Student: Which surface of the target does this binder cover?

Tutor: The target is an archaeal UspA protein, and the 66-residue minibinder covers its C-terminal strand and a neighboring helix. The binder's third strand pairs with that strand, while its own helix rests on mostly hydrophobic side chains. Every structure and every verdict on binding here comes from computation, not measurement.

Student: The target sequence is: MRGALPLSRILVAIDGTKPSMRALDMGISLARVQSNLEMDIVMVIPYPVQYVTGESPTGDLTIVERLATLKERGETILNHAKDYSVSNGVMNVKTYLKQGDPAREILELAKSISPDMIVIGNRKRGFLRGVFLGSVSQRVAANSECAVLVVK

The starting binder is: MSEEEIRKEIEKLGRQVAQALYAAGILNADFESPDVDFDNERAVLHFRLPDGRPILLAIRFSNLLN

This is the structural model for those sequences.
Amino acid sequence: MRGALPLSRILVAIDGTKPSMRALDMGISLARVQSNLEMDIVMVIPYPVQYVTGESPTGDLTIVERLATLKERGETILNHAKDYSVSNGVMNVKTYLKQGDPAREILELAKSISPDMIVIGNRKRGFLRGVFLGSVSQRVAANSECAVLVVK
Amino acid sequence: MSEEEIRKEIEKLGRQVAQALYAAGILNADFESPDVDFDNERAVLHFRLPDGRPILLAIRFSNLLN
């Protein structure tokens, strides 16, 4: 066997949680052993429905400010992930910040950039025991055209 | 393609991914037998990290048959 099989592009989905950072560590490890591997990183800011409708009981400007704050937090997490990846020797890193339903946005981006594999974390604790928090990784795995590596 | 042939192709893809994980120092054991859903043309392969945590590879195997 000649060594590791080439991957040209992987897409890592992060949300700042520990499982998503383990998914990023997995992607970094793969990228370090594959020459010319591009590792793309996506973070999706989920919008609550009530923010989208624009109704606020207090009548303040908070929807615009809250969206800007969420975007700023997302950009910070994503930039740290990129810097962390570069500091660990991954040269080909691109980042994407999306807004909307996480599974839909990840799947739409994957259709656009055609990665060989999606790498995504799966949060188990408390929610996999009869509560529904694994739904993003489950929906991505069920609906992706490319392979999906689910990191726990 | 027969179910046996499909399962062998799924295992071949699993070995390719496992080789990348071995090269990265992530994995030290083979994957478990694939969990195959022929009706939906999907498979799940289970890998175990050295600390016992599972990782899963989900695929649509219609893409294997190109």
């Amino acid at each position: 066997m000649r060594g590791a099989l080439p991957l040209s592009r992987i897409l890592v989905a992060i949300d700042g949680t520990k499982p998503s950072m383990r998914a990023l560590d997995m992607g970094i490890s793969l990228a370090r052993v594959q020459s010319n591997l591009e590792m793309d990183i996506v973070m999706v800011i989920p919008y609550p429905v009530q923010y989208v409708t624009g109704e606020s009981p207090t009548g303040d400007l908070t929807i615009v400010e809250r969206l800007a704050t969420l975007k700023e937090r997302g950009e910070t997490i994503l930039n740290h992930a990129k810097d962390y990846s570069v500091s660990n020797g991954v040269m080909n890193v691109k980042t994407y910040l999306k807004q909307g339903d996480p599974a839909r946005e990840i799947l739409e981006l994957a259709k656009s950039i055609s990665p060989d594999m999606i790498v995504i974390g799966n949060r188990k604790r408390g929610f996999l025991r009869g509560v529904f928090l694994g739904s993003v990784s489950q929906r991505v795995a069920a609906n992706s055209e490319c392979a999906v590596l689910v990191v726990k | 393609m027969s179910e046996e042939e499909i399962r062998k192709e799924i295992e071949k893809l699993g070995r390719q991914v496992a080789q990348a994980l071995y090269a990265a120092g992530i994995l030290n054991a083979d994957f478990e037998s694939p969990d195959v859903d022929f009706d939906n043309e999907r498979a799940v392969l289970h890998f175990r990290l050295p600390d016992g945590r599972p990782i899963l590879l989900a695929i649509r195997f219609s893409n294997l048959l190109n």

Each trial is compared with the best design so far, the parent sequence. What does A24V/I26V/R42V do?

Tutor: It gives a predicted loss. Binder helix positions 24 and 26 both lose target Ser29, and Val42, on the second strand, cannot make arginine's hydrogen bonds to the target backbone at Ala141 and Ala142. Any of the three substitutions could be responsible.

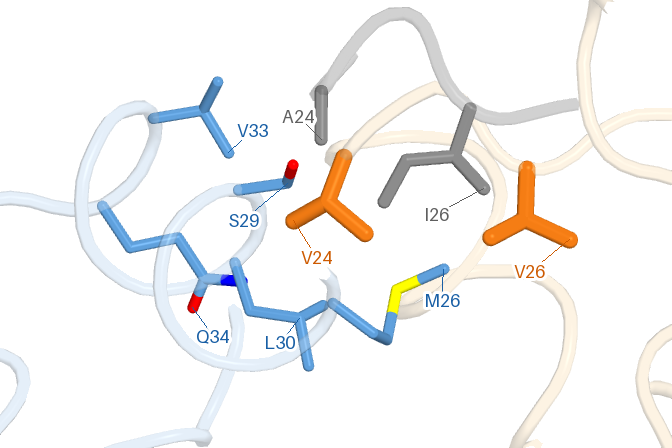
A24V/I26V near target Met26, Ser29, Leu30 and Val33, with old side chains gray, new ones orange and target residues blue. The close-ups each come from a single predicted structure, whose polar contacts are dashed; some don't hold up in repeat predictions, and the text doesn't count them.

Student: What about R42I/L49R/R53Q?

Tutor: The predicted loss is large, and no reliable binding arrangement emerges. Binder Arg42 and Arg53 both hydrogen-bond to the target backbone in the parent sequence, while Leu49 grazes target Met26. Removing those arginines, or bringing charge toward a hydrophobic patch, may be costly.

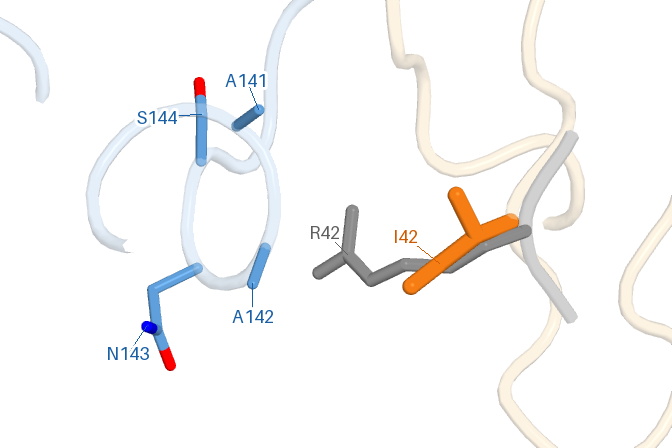
R42I, overlaid on the earlier pose, beside target Ala141 to Ser144.

Student: And R60N, on the third strand?

Tutor: The prediction is essentially unchanged. Binder Arg60 only brushes target Asn143 to Glu145, whereas Asn60 hydrogen-bonds to the backbone of target Ser144. The added bond brings no evident benefit, so arginine stays.

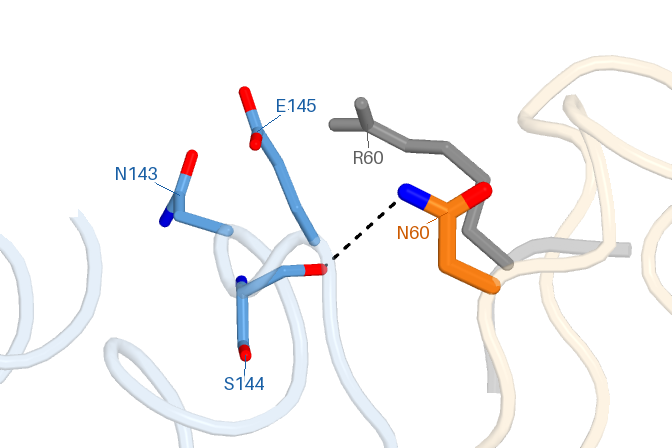
R60N beside target Asn143, Ser144 and Glu145.

Student: How does A58V fare?

Tutor: It is computed to be neutral and is not kept. Either residue touches target Ala141 and pairs with target Val148 through the backbone, a bond that needs no particular side chain.

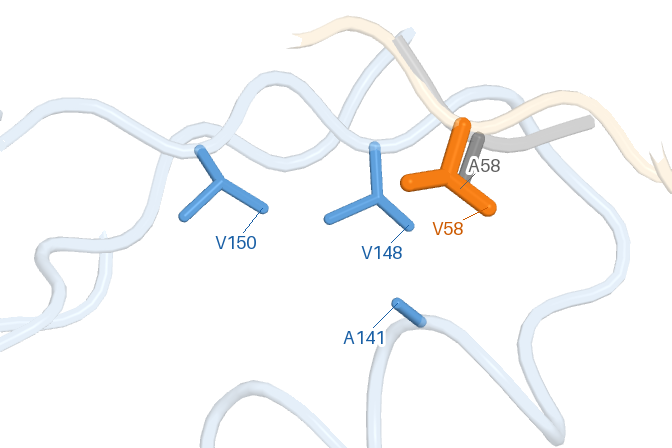
A58V with target Ala141, Val148 and Val150.

Student: What happens with L21V, in the helix?

Tutor: This is a predicted gain, and it enters the parent sequence. Binder Leu21 lies against target Leu30, but the shorter valine meets target Leu5 as the binder shifts. Binder Ile26 trades target Met26 for Val33, and binder Leu27 picks up Met26. The benefit may come from this reseating of the helix.

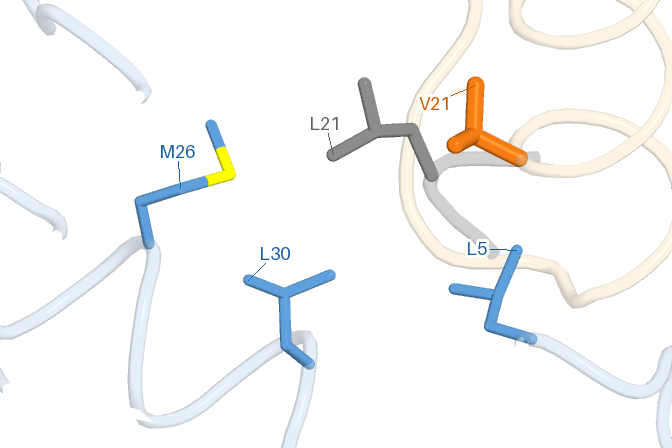
L21V among target Leu5, Met26 and Leu30.

Student: And I26F/R53K/L57V?

Tutor: It is predicted to destabilize the complex severely, leaving the binder's placement uncertain. In the parent sequence, binder Ile26 fits among target Leu5, Leu30 and Val33, and binder Leu57 covers target Leu149. A ring might crowd the first site and valine underfill the second, but the effects cannot be separated.

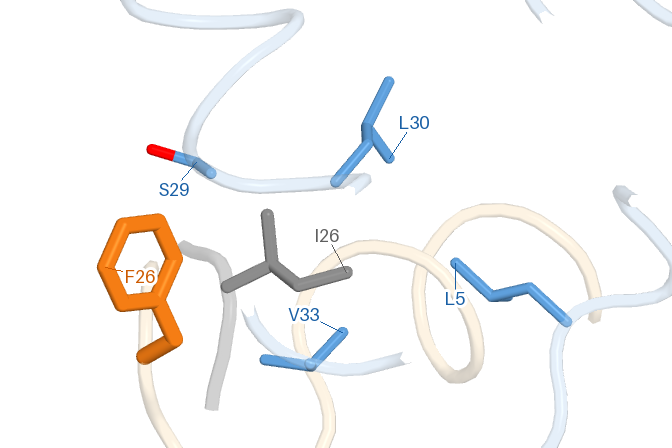
I26F, overlaid on the earlier pose, near target Leu5, Leu30 and Val33.

Student: What does L57I do alone?

Tutor: It brings a large predicted loss, with no trustworthy pose. Isoleucine branches closer to the backbone than leucine, which might disturb the fit against target Leu149 in this particular parent sequence.

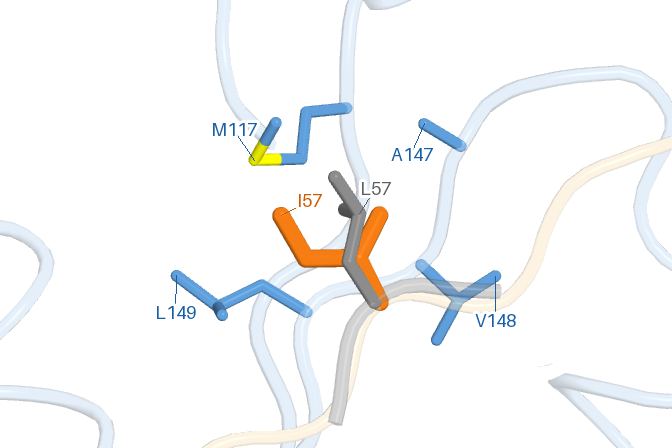
L57I near target Met117 and Leu149.

Student: How about R53M?

Tutor: That is computed to be strongly unfavorable. Binder Arg53, on the third strand, sits near target Arg22, so removing a like charge sounds helpful. Yet the methionine variant cannot be placed reliably, and the contacts do not explain why.

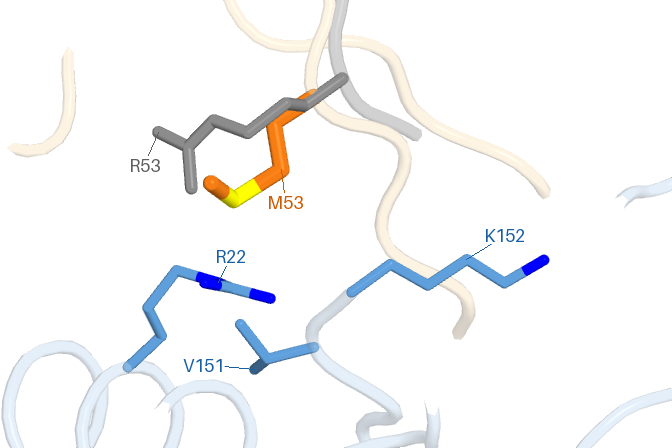
R53M with target Arg22, Val151 and Lys152.

Student: And its neighbor, P54I?

Tutor: Again the predicted loss is large, with no dependable complex. Binder Pro54 rests against target Lys152. Its ring also restricts the backbone, which may hold the third strand in shape for pairing.

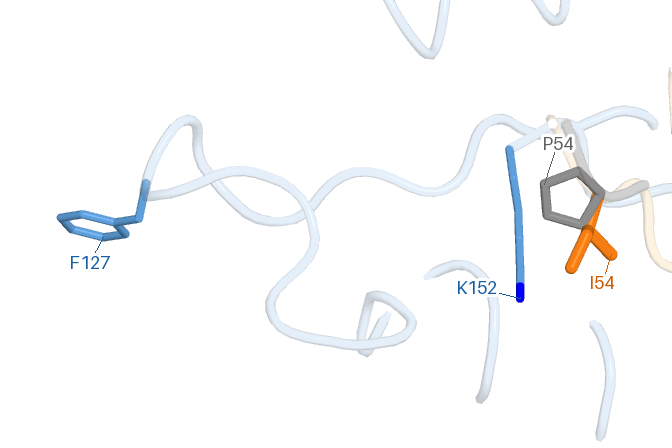
P54I near target Phe127 and Lys152.

Student: What comes of D35E/R42L/L56F?

Tutor: The combination is predicted to be highly destabilizing, and its pose is unresolved. Leucine cannot reproduce binder Arg42's hydrogen bonds to the backbone of target Ala141, Ala142 and Ser144. Phenylalanine may also be too bulky where binder Leu56 meets target Leu133. Binder Asp35 has only a glancing contact, with target Arg129.

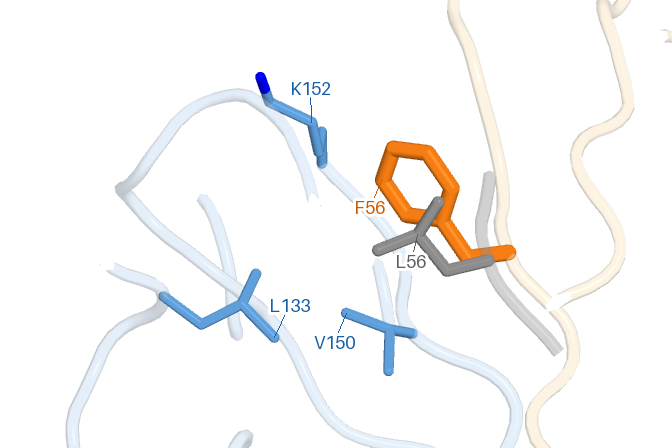
L56F beside target Leu133, Val150 and Lys152.

Student: R42K keeps the charge. How does it do?

Tutor: It is computed to be unfavorable. Binder Lys42 retains the hydrogen bond to target Ala142, but loses those to Ala141 and Ser144, along with arginine's packing. This suggests that the broad guanidinium group, with its several donors, matters beyond its charge.

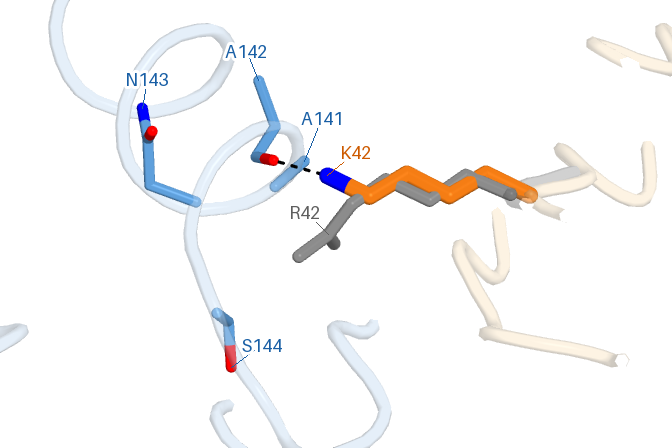
R42K beside target Ala141 to Ser144.

Student: What about L27I/R42Y/L56Y?

Tutor: A large predicted loss follows, without a credible pose. The substitutions change the shape of binder Leu27, which touches target Met26, remove binder Arg42's guanidinium, and put a ring near target Leu133. Each is a plausible cause.

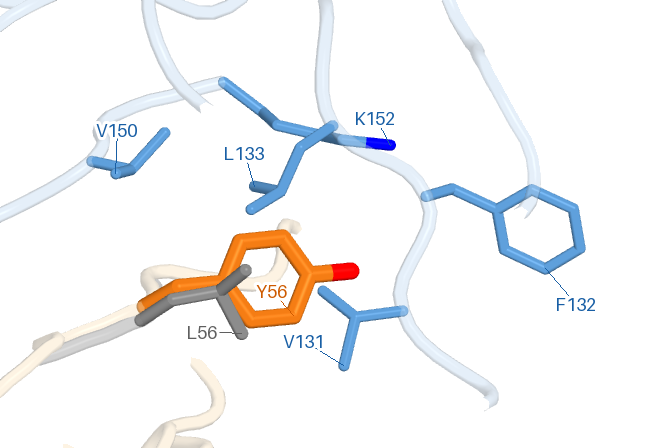
L56Y near target Phe132, Leu133 and Val150.

Student: And S33Y, on the first strand?

Tutor: It is predicted to destabilize the complex greatly. Neither residue keeps a steady contact with the target, but the binder moves: its Ile26 leaves target Leu30 and Val33, and its Arg42 no longer lies against target Ala142. The damage appears to be indirect.

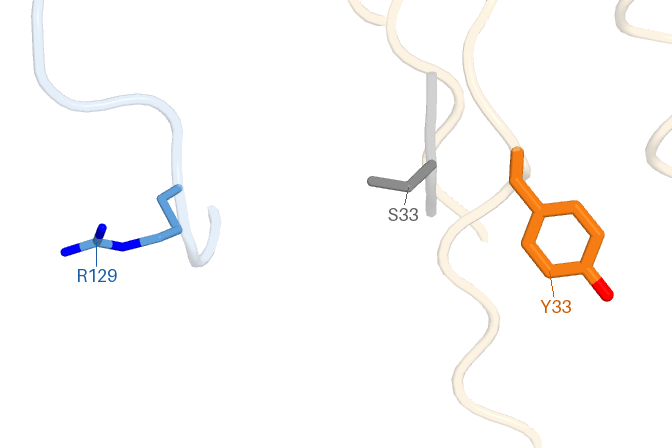
S33Y with target Arg129.

Student: What does G25R do in the helix?

Tutor: It is computed to be favorable and joins L21V in the parent sequence. Position 25 has no lasting target contact before or after. The binder shifts, however, so that its Gln16 and Gln19 hydrogen-bond to the backbone of target Glu145 and Pro6, respectively, while some strand packing is lost. Replacing a flexible glycine may steady the helix.

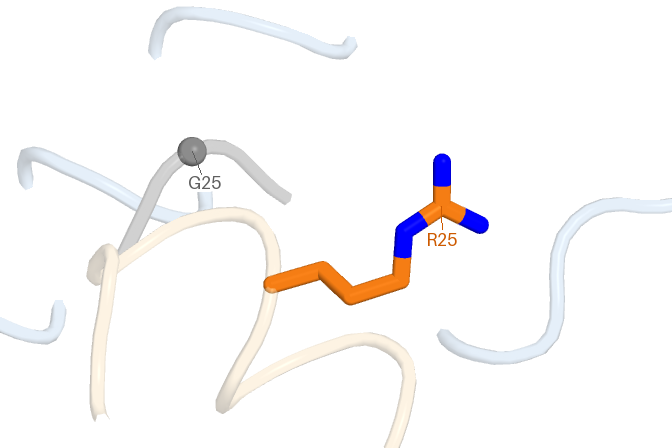
G25R, with the old binder overlaid on the new pose and no target residue close enough to draw.

Student: What does L57I do in this parent sequence?

Tutor: This time the prediction hardly moves, and leucine stays. Binder Ile57 keeps target Leu149 but loses Met117, while binder Leu56 gains target Val150. The cost of a substitution evidently depends on the surrounding sequence.

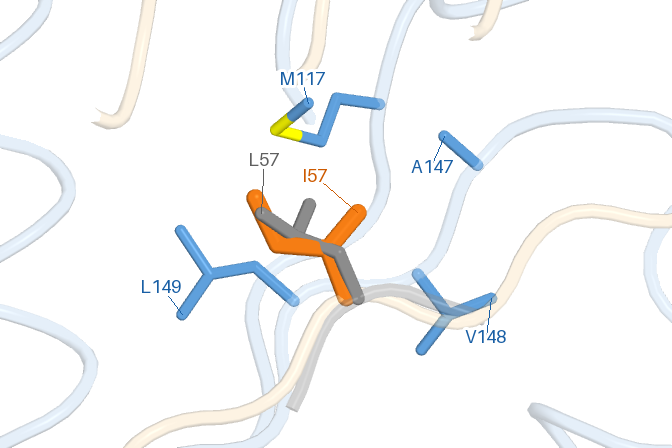
L57I beside target Met117, Ala147 and Leu149.

Student: And I6K/D35E/L57I together?

Tutor: They are predicted to stabilize the complex, and all three are carried forward. Binder positions 6, in the helix, and 35, on the first strand, make no persistent target contact, and the contact changes match those of L57I alone. That points to I6K, D35E or both, though the contacts offer no explanation.

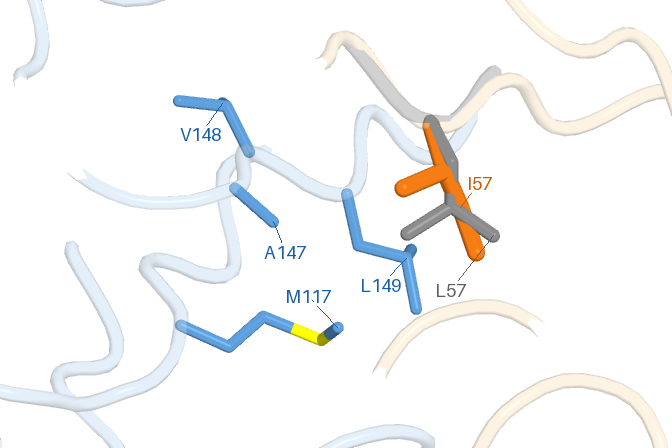
L57I with target Met117, Val148 and Leu149.

Student: How does L49Y fare on the second strand?

Tutor: It gives a predicted loss. Tyrosine still touches target Met26, as leucine does, but binder Arg42 loses its packing against target Ala142. The larger ring may nudge the strand they share.

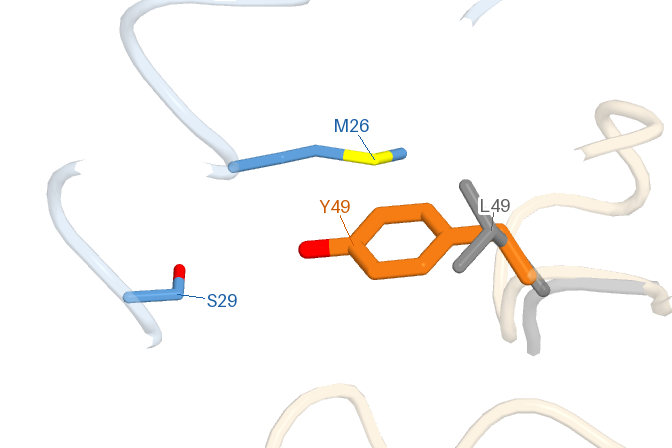
L49Y near target Met26 and Ser29.

Student: What about Q16N/Y22H/L27K, all in the helix?

Tutor: The set is computed to be very unfavorable, with no convincing placement. In the parent sequence, binder Tyr22 lies on target Pro6 and Leu7 and hydrogen-bonds to Gln34, while binder Leu27 covers target Met26 and Leu30. Histidine may fall short, and lysine would bring charge into a hydrophobic patch. Binder Gln16 is peripheral, but no substitution is isolated here.

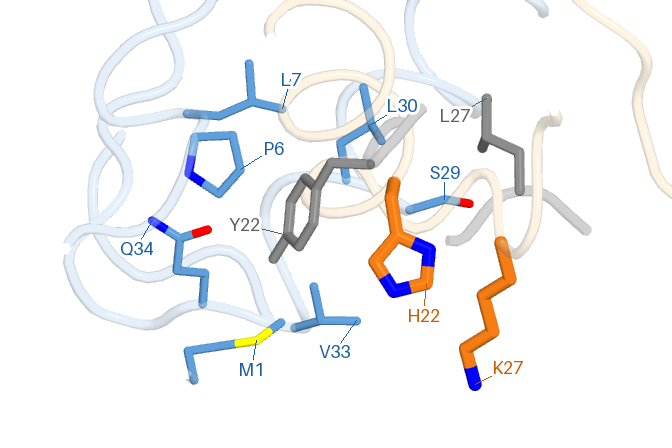
Y22H/L27K, overlaid on the earlier pose, near target Pro6, Leu7, Leu30 and Gln34.

Student: And R53K?

Tutor: The predicted result is about level, so the parent sequence stands. Lysine still leans on target Arg22, without the close approach of like charges. Binder Arg42 regains hydrogen bonds to the target backbone while binder Arg60 loses its own, so the changes may offset each other.

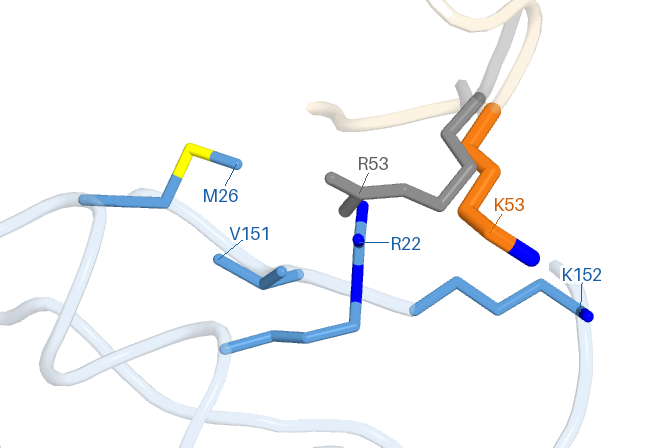
R53K with target Arg22, Met26, Val151 and Lys152.

Student: Which design comes out best overall?

Tutor: The one carrying I6K/L21V/G25R/D35E/L57I, a large predicted gain over the start, with a confidently modelled interface: MSEEEKRKEIEKLGRQVAQAVYAARILNADFESPEVDFDNERAVLHFRLPDGRPILIAIRFSNLLN

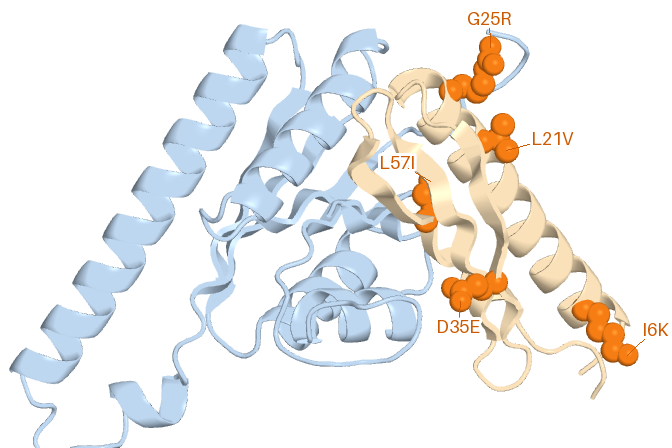
The final complex, with the target pale blue, the binder pale orange and side chains that differ from the start as orange spheres.

Student: So what does this target want from a binder?

Tutor: The predictions favor a strand whose positions 56 and 58 pair with the backbone of target Val150 and Val148. Along it, binder Pro54 meets target Lys152, and aliphatic residues at 55 and 57 cover target Val151 and Leu149. Alanine or valine serves at 58, while isoleucine at 57 is tolerated only once G25R is present.

In the binder's helix, they favor Val21 and Arg25, with hydrophobic Ile26 and Leu27 against target Met26, Leu30 and Val33. Binder Gln19 and Tyr22 add packing and hydrogen bonds around target Pro6 and Gln34. Elsewhere on the binder, they prefer arginine at 42, leucine at 49, and arginine or lysine at 53.

They disfavor lysine at 42, methionine at 53, isoleucine at 54, and tyrosine at 33 or 49. Rings at 26 or 56 and charges at 27 or 49 also look risky, although that evidence comes only from combined substitutions.